# Editing a minibinder against a Cyclobacterium gamma-glutamylcyclotransferase family protein

The target is a gamma-glutamylcyclotransferase family protein from Cyclobacterium.

Target sequence: MAAVGNLFVYGTLRKGFSHPMAKILEERCQYLGTGTIQGRLFDRGPYPVAVLSPDPEHFVHGDVYALSTEERMLALMDDYEGVGEWLKTGVRFERKQIRVVLADGSRTTAWAYLHSGYTDHFVPIPGGDYLAFKRR

Starting minibinder, 76 residues: NKKREKYNTKTLKQLLAFVRKVREALEKGEGDKLKAAYREIPKEFSEEAIKDMVEKISAASDRIEKIVEEILKDDQ

Co-folded model of the target and the binder:
């Protein structure tokens, strides 16, 4: 038996985005609510990227889904995100397990796709909230 | 008779159709076919989302197609 945990999404796959992969998550996975991680968010144009941060005042906002035993969904996400590949935006995603603080204050562990690499040429998104950023 | 489908498959089927068209266009090197695939995308998805899809799918279209097919098969 394989166990598949939760998924934290913070960019174009967040709940309510007009993106096919976001819709697939909404249609097939149990929505657990909004949450935050300790990290920084950067804009790369077509999508944002996040990294973890040692600064406890740095937050990234996102949505959390339970993937349960949907092993194929995690495999789909890995291939879609291009884990381990350098993308044209200068981003290389790595899938990591992270601690998420849910909206009710409880904590859970989730997978997230984080940039593995250098970020000094990336444009920061203040407040770490991609939904707020795109509404502007 | 048959077990009712637990999951909504609408968008997953749309993804499969899109991935197939992108893969075909890339294999043939035909920009016109890639442009045609863009036109067939449902209006509910943003232009930004479609650009993101094309970039990421072009890197993994055969793997994504295979996985989506397996998910749809499992749903039955």
């Amino acid at each position: 038996m394989a166990a598949v945990g939760n998924l934290f999404v913070y960019g174009t796959l967040r709940k309510g985005f007009s993106h096919p992969m976001a819709k697939i998550l909404e249609e097939r996975c149990q929505y657990l609510g909004t949450g935050t991680i300790q990290g920084r968010l950067f804009d790369r144009g077509p999508y944002p990227v996040a990294v973890l941060s040692p600064d406890p005042e740095h937050f990234v906002h996102g949505d959390v889904y339970a993937l349960s035993t949907e092993e194929r969904m995690l495999a789909l996400m890995d291939d879609y995100e291009g884990v381990g590949e350098w993308l044209k935006t200068g981003v290389r995603f790595e899938r990591k397990q992270i601690r998420v603080v849910l909206a009710d204050g409880s904590r859970t562990t989730a997978w997230a796709y984080l940039h593995s690499g250098y970020t000094d040429h990336f444009v920061p998104i203040p407040g770490g909230d991609y939904l707020a950023f795109k509404r502007r | 008779n048959k077990k009712r489908e637990k999951y909504n498959t609408k968008t997953l089927k749309q993804l499969l159709a899109f991935v197939r068209k992108v893969r075909e266009a890339l294999e043939k090197g035909e920009g016109d076919k890639l442009k045609a695939a863009y036109r067939e995308i449902p209006k509910e998805f943003s232009e930004e989302a479609i650009k993101d899809m094309v970039e990421k799918i072009s890197a993994a279209s055969d793997r994504i197609e295979k996985i989506v097919e397996e998910i749809l098969k499992d749903d039955q």

All structures, and all verdicts on whether an edit strengthens, weakens or maintains binding, are computed rather than measured.

## Trial 1: Ile71 to Leu

Changing Ile71 to Leu in the binder's third helix ranks worse than the starting design, which remains the running best. Both side chains rest against target Arg72, so the contacts do not explain why moving the branch point costs anything.

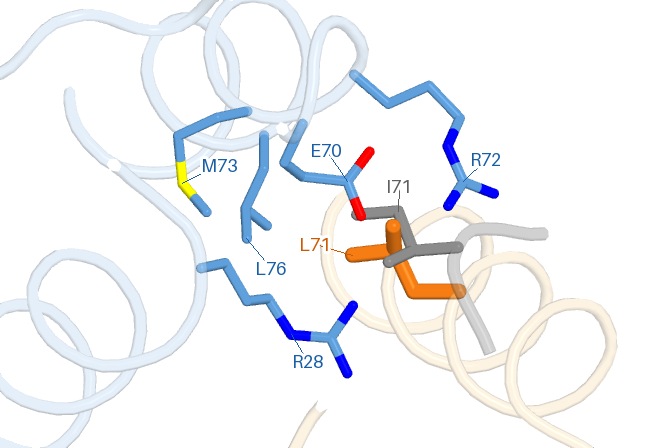
Ile71 to Leu, with the old side chain in gray, the new one in orange, and target residues including Arg72 and Leu76 in blue. Dashes in these pictures mark polar contacts in a single prediction; the description keeps to bonds found in a majority of the models.

## Trial 2: Thr11 to Ser and Ile71 to Val

Thr11 to Ser in the first helix, together with Ile71 to Val in the third, has a strongly negative predicted effect. Binder Thr11 lies against target Pro20, Lys23 and Ile24 and hydrogen-bonds to Glu27, while Ile71 meets target Arg72. The variant cannot be placed reliably on the target. Each edit removes a methyl group, so lost nonpolar contact is a plausible cause, but neither can be blamed alone.

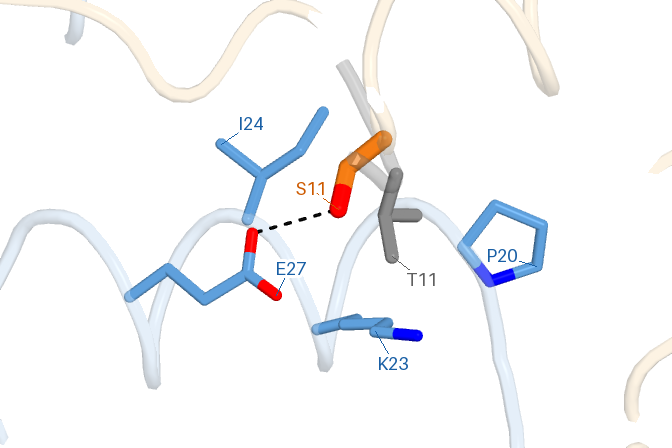
Thr11 to Ser, with target Pro20, Lys23, Ile24 and Glu27.

## Trial 3: Ala59 to Arg

Ala59 to Arg, in the third helix, is predicted to boost binding. Alanine has no consistent partner, whereas arginine forms a salt bridge with target Glu85 and leans on Leu87. A long, positively charged side chain apparently suits this target loop well enough to outweigh a lost contact between binder Ile64 and target Tyr80. Arg59 is carried forward.

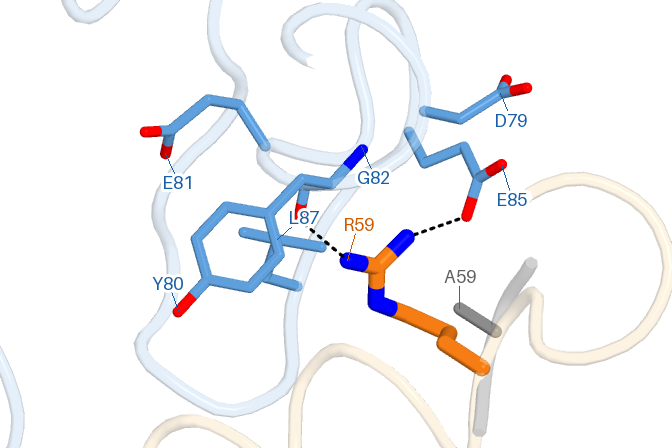
Ala59 to Arg, with target residues including Glu81, Glu85 and Leu87.

## Trial 4: Ile67 to Pro

With Ile67 changed to Pro, the design ranks far worse than the running best. The isoleucine sits in the third helix against target Ala75 and Leu76, and the variant has no dependable bound model. Proline lacks the amide hydrogen needed for helical hydrogen bonding, so it probably disturbs the helix as well as shrinking a hydrophobic contact.

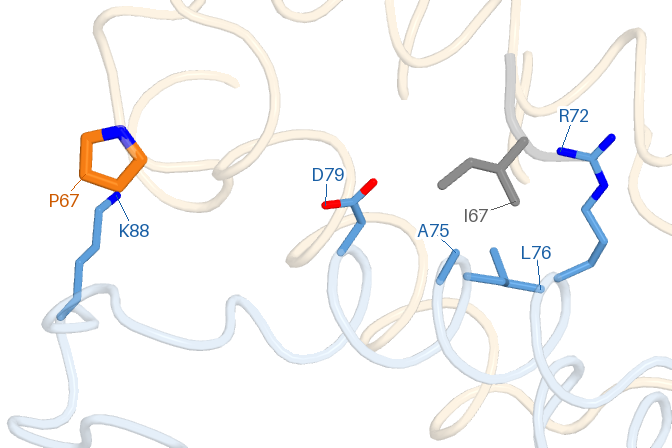
Ile67 to Pro, laid onto the earlier design's pose, with target residues including Ala75, Leu76 and Asp79.

## Trial 5: Lys51 to Pro and Asp74 to Glu

The predicted effect of Lys51 to Pro and Asp74 to Glu, toward opposite ends of the third helix, is positive. Lys51 has no lasting target contact, but Pro51 meets target Pro46. Glu74 keeps the aspartate's salt bridge to target Arg72. Among other shifts, binder Asp52 gains a hydrogen bond to target Thr12, and Met53 leaves target Tyr80.

Proline is generally easier to accommodate near the start of a helix, which may apply here. The gain cannot be assigned to either edit, and both enter the running best.

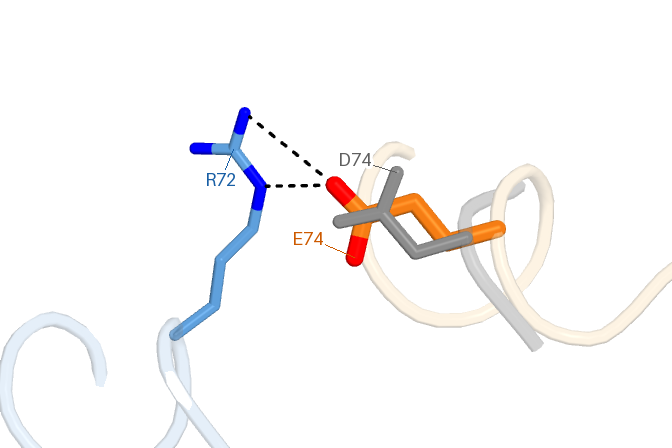
Asp74 to Glu, with target Arg72.

## Trial 6: Ser46 to Ala

Ser46 to Ala, in the loop before the third helix, is inferior by the score. The backbone hydrogen bond to target Ser18 survives, but the snug fit against that residue does not. Binder Pro51 also loses target Pro46, and Asp52 sits less closely against target Thr12 and His19. The serine may help position the start of the helix.

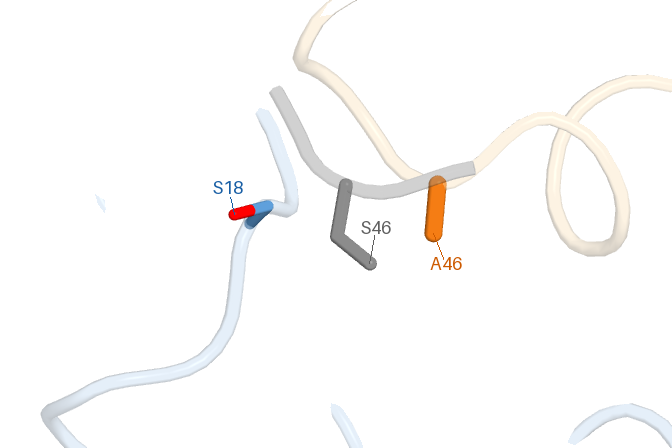
Ser46 to Ala, with target Ser18.

## Trial 7: Arg63 to Lys

Arg63 to Lys, in the third helix, is predicted to diminish binding sharply. Arginine forms salt bridges with target Asp79 and Glu85, while lysine only grazes Asp79. Other contacts rearrange too, with binder Ile64 replacing Val68 against target Leu76. In this design, the broad guanidinium group may steady the helix by spanning acids that lysine's amine does not. Arg63 stays.

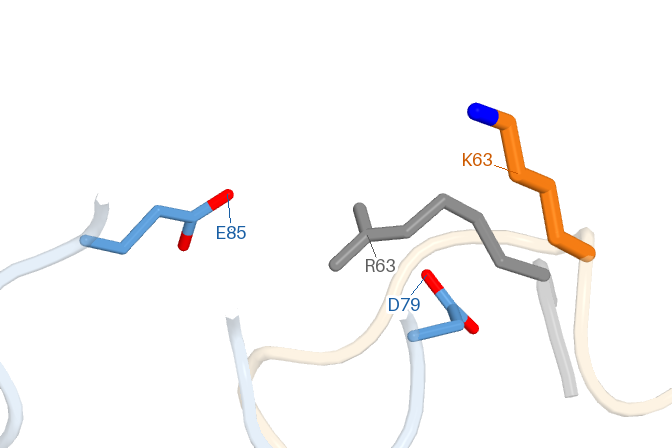
Arg63 to Lys, with target Asp79 and Glu85.

## Trial 8: Ile67 to Pro

Ile67 to Pro, now in the design carrying Pro51 and Glu74, ranks worse. Isoleucine covers target Ala75, Leu76 and Asp79, but proline reaches only Leu76. A turn away, binder Arg63 loses its salt bridge to target Asp79, consistent with a distortion spreading along the helix.

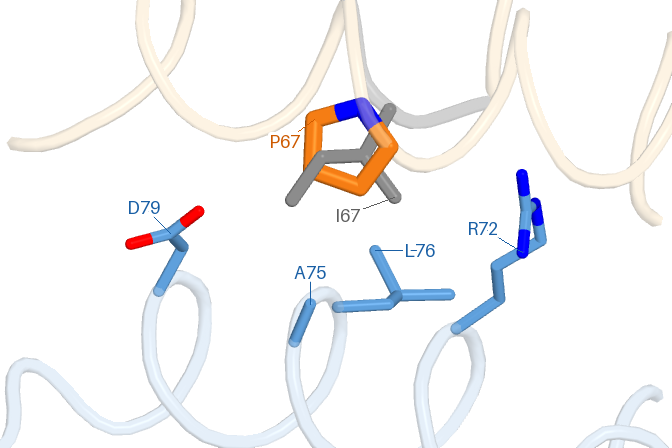
Ile67 to Pro, with target Arg72, Ala75, Leu76 and Asp79.

## Trial 9: Ala49 to Gly

Changing Ala49 to Gly, early in the third helix, has a large negative predicted effect. The alanine methyl rests on target His19, which glycine hardly reaches. Binder Phe45 also loses His19, Ser46 loses its backbone hydrogen bond to target Ser18, and Asp52 loses its bond to target Thr12. The missing methyl and added flexibility probably loosen this whole region.

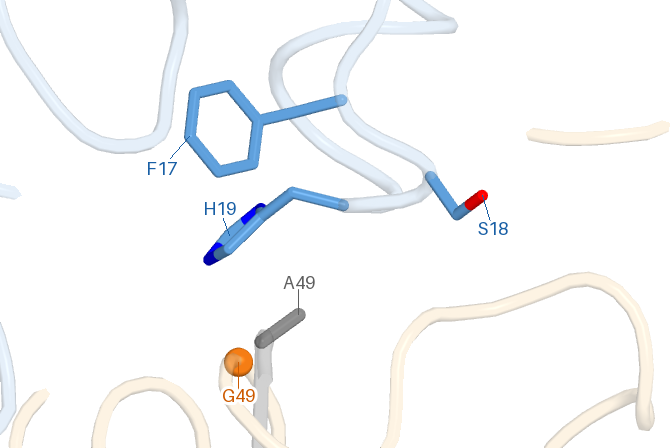
Ala49 to Gly, with target Phe17, Ser18 and His19.

## Trial 10: Leu12 to Ile

Leu12 to Ile, in the first helix, is inferior to the running best by the score. Leucine touches target Ile24 and Arg28, while isoleucine keeps only Ile24. Branching closer to the backbone seems to fit less well here. More distant contacts shift too, including loss of the hydrogen bond from binder Asp52 to target Thr12, so the cause may not be purely local.

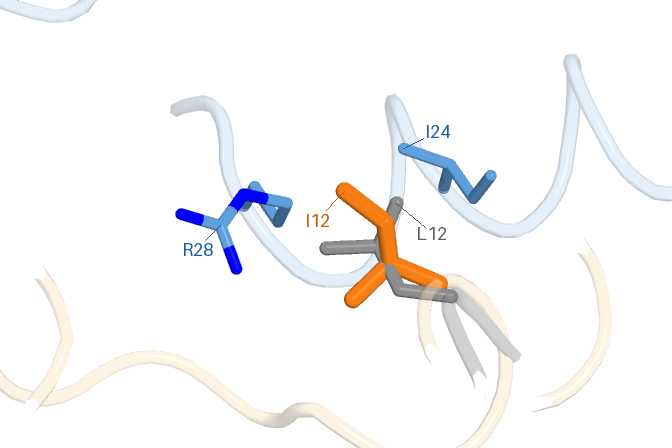
Leu12 to Ile, with target Ile24 and Arg28.

## Trial 11: Pro42 to Phe

Pro42 to Phe, in the loop after the second helix, ranks far better. The proline makes no regular contact with the target, but phenylalanine settles against target Pro20. Binder Tyr38 now meets Pro20 as well, and Leu15 regains target Met21, although some contacts of binder Pro51 and Asp52 are lost.

Aromatic faces pair well with proline rings, so a fuller enclosure of target Pro20 is the likely benefit. Removing the binder's proline may also let the loop adjust. This variant becomes the running best.

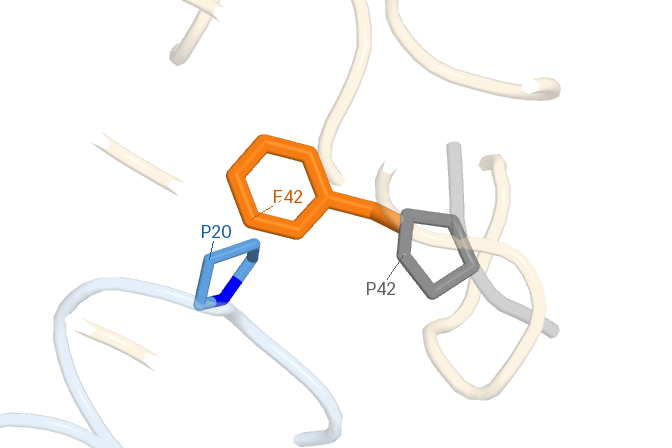
Pro42 to Phe, with target Pro20.

## Trial 12: Thr11 to Val and Lys13 to Glu

Together, Thr11 to Val and Lys13 to Glu in the first helix leave the ranking essentially unchanged. Valine retains target Pro20, Lys23 and Ile24 but gives up hydrogen bonding to Glu27. Binder position 13 has no stable partner with either charge. Shape may matter more than polarity at position 11, though the edits could offset each other. Neither is kept.

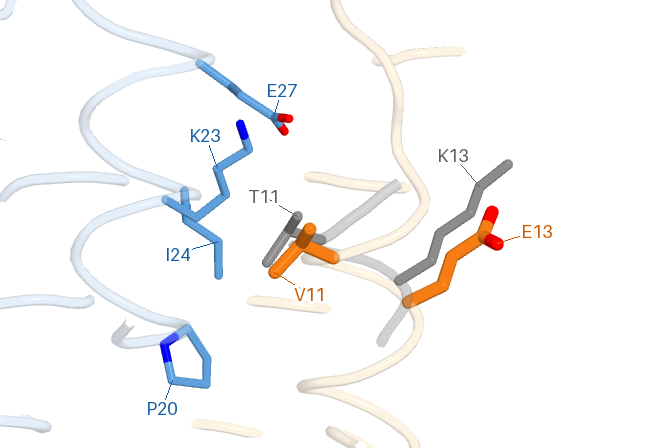
Thr11 to Val and Lys13 to Glu, with target Pro20, Lys23, Ile24 and Glu27.

## Trial 13: Glu44 to Ser and Glu74 to Asp

Glu44 to Ser in the loop, combined with Glu74 to Asp in the third helix, has a roughly neutral predicted effect. Either residue at binder position 44 merely brushes target Ser18, and either acid at 74 pairs with target Arg72. That similarity probably explains the tie, and the running best stands.

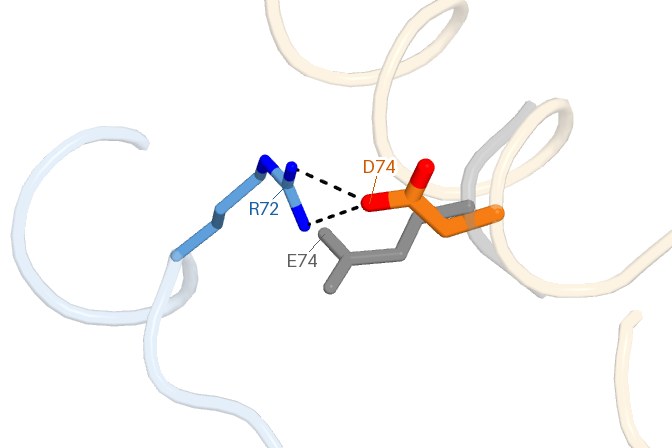
Glu74 to Asp, with target Arg72.

## Trial 14: Glu74 to Phe

Glu74 to Phe ranks about level with the running best and is not retained. Phenylalanine gives up the salt bridge but still lies against target Arg72. Binder Ile71 gains target Leu76, while Ala60 loses target Asp79. The charge pair at this end of the helix appears replaceable, perhaps because an aromatic ring also suits arginine.

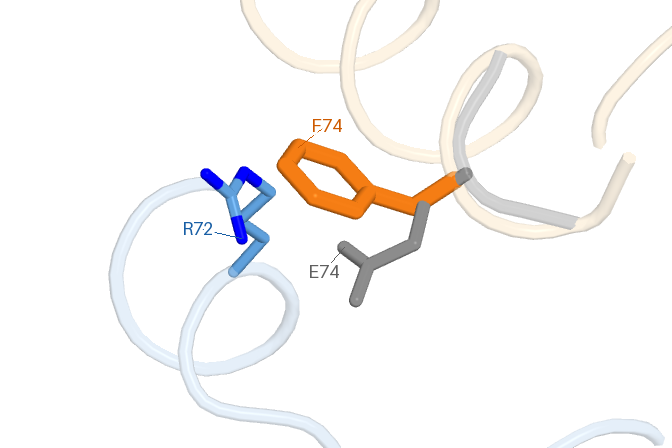
Glu74 to Phe, with target Arg72.

## Trial 15: Thr11 to Val

On its own, Thr11 to Val is predicted to leave binding much as it is. Valine contacts target Pro20 and Ile24, without threonine's contact to Lys23 or hydrogen bonds to Glu27, and binder Pro51 regains target Pro46. The hydroxyl seems dispensable when the branched shape is preserved. The running best keeps Thr11.

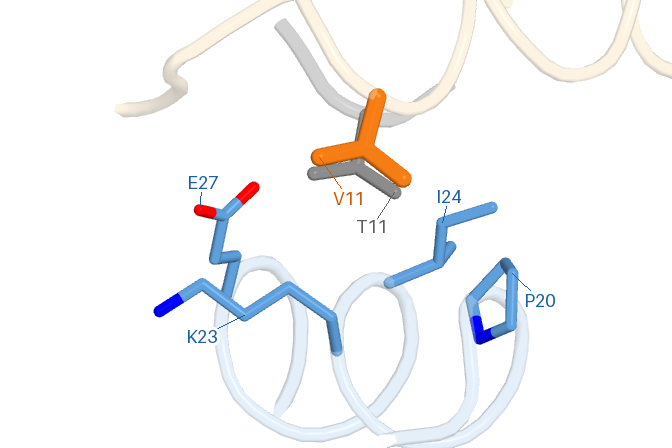
Thr11 to Val, with target Pro20, Lys23, Ile24 and Glu27.

## Trial 16: Glu55 to Gly

By the score, Glu55 to Gly in the third helix makes little difference. Glutamate lies along target Lys88 and hydrogen-bonds to its backbone, while glycine has no persistent contact. Binder Pro51, Asp52 and Lys56 gain contacts with target Pro46, Thr12 and Glu81, respectively, which may compensate. The edit is not carried forward.

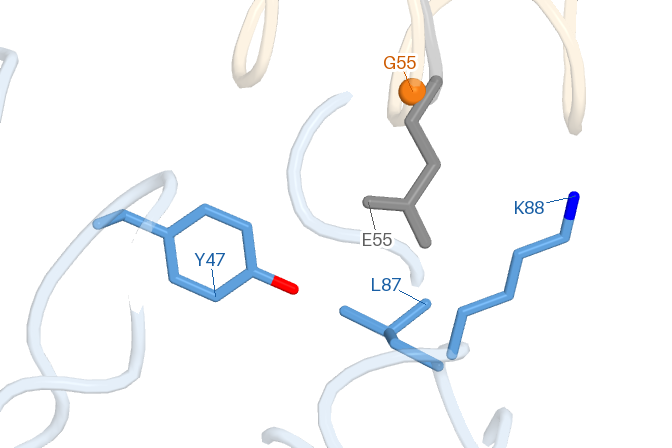
Glu55 to Gly, with target Tyr47, Leu87 and Lys88.

## Trial 17: Arg63 to Lys

Arg63 to Lys, this time in the design containing Phe42, ranks about the same and is not adopted. Lysine again lacks the salt bridges to target Asp79 and Glu85, but now stays against Asp79. Only Phe42 distinguishes this background from that of trial 7, so the added contacts around target Pro20 may make the interface less dependent on those bridges.

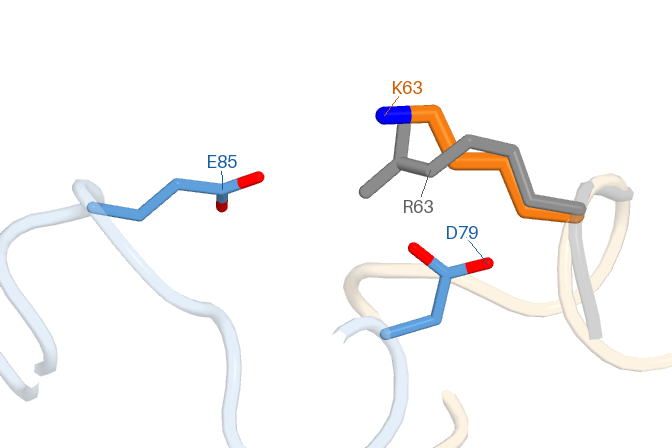
Arg63 to Lys, with target Asp79 and Glu85.

## The design with Pro42 to Phe, Lys51 to Pro, Ala59 to Arg and Asp74 to Glu

The overall best is the design from trial 11. It ranks far better than the start, and its interface is predicted with confidence.

Final sequence: NKKREKYNTKTLKQLLAFVRKVREALEKGEGDKLKAAYREIFKEFSEEAIPDMVEKISRASDRIEKIVEEILKEDQ

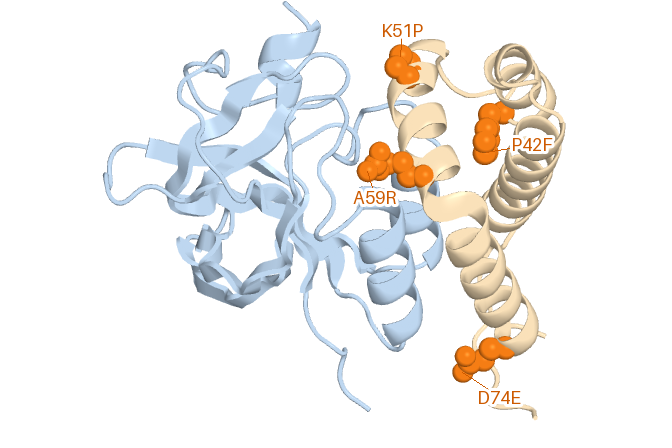
The final complex, with the target in pale blue, the binder in pale orange, and the edited side chains Phe42, Pro51, Arg59 and Glu74 as orange spheres.

## What this target wants from a binder

The predictions favor close, largely nonpolar coverage of the target from His19 to Ile24. Phenylalanine at binder position 42 gives the clearest gain, joining Tyr38, Phe45 and Met53 around target Pro20. Nearby, the binder does best with a small branched residue at 11, either threonine or valine, along with leucine at 12, serine at 46 and alanine at 49. Binder Asp52 hydrogen-bonds to target Thr12, His19 and Tyr80, although no trial tests its importance.

Along the third helix, the predictions favor arginine at 59, facing target Glu85 and Leu87, and isoleucine at 67 and 71, facing the target helix from Arg72 to Leu76. Arginine is the safer choice at 63, since lysine is tolerated only in the design with Phe42. Position 74 accepts either acid or phenylalanine, and 55 can lose its side chain. Pro51 is supported only as part of a paired edit.

The changes to avoid are proline at binder position 67, glycine at 49, alanine at 46, and trimming 11 and 71 together. Even exchanging leucine and isoleucine at 12 or 71 is predicted to diminish binding, which suggests that side-chain shape matters there as well as hydrophobicity.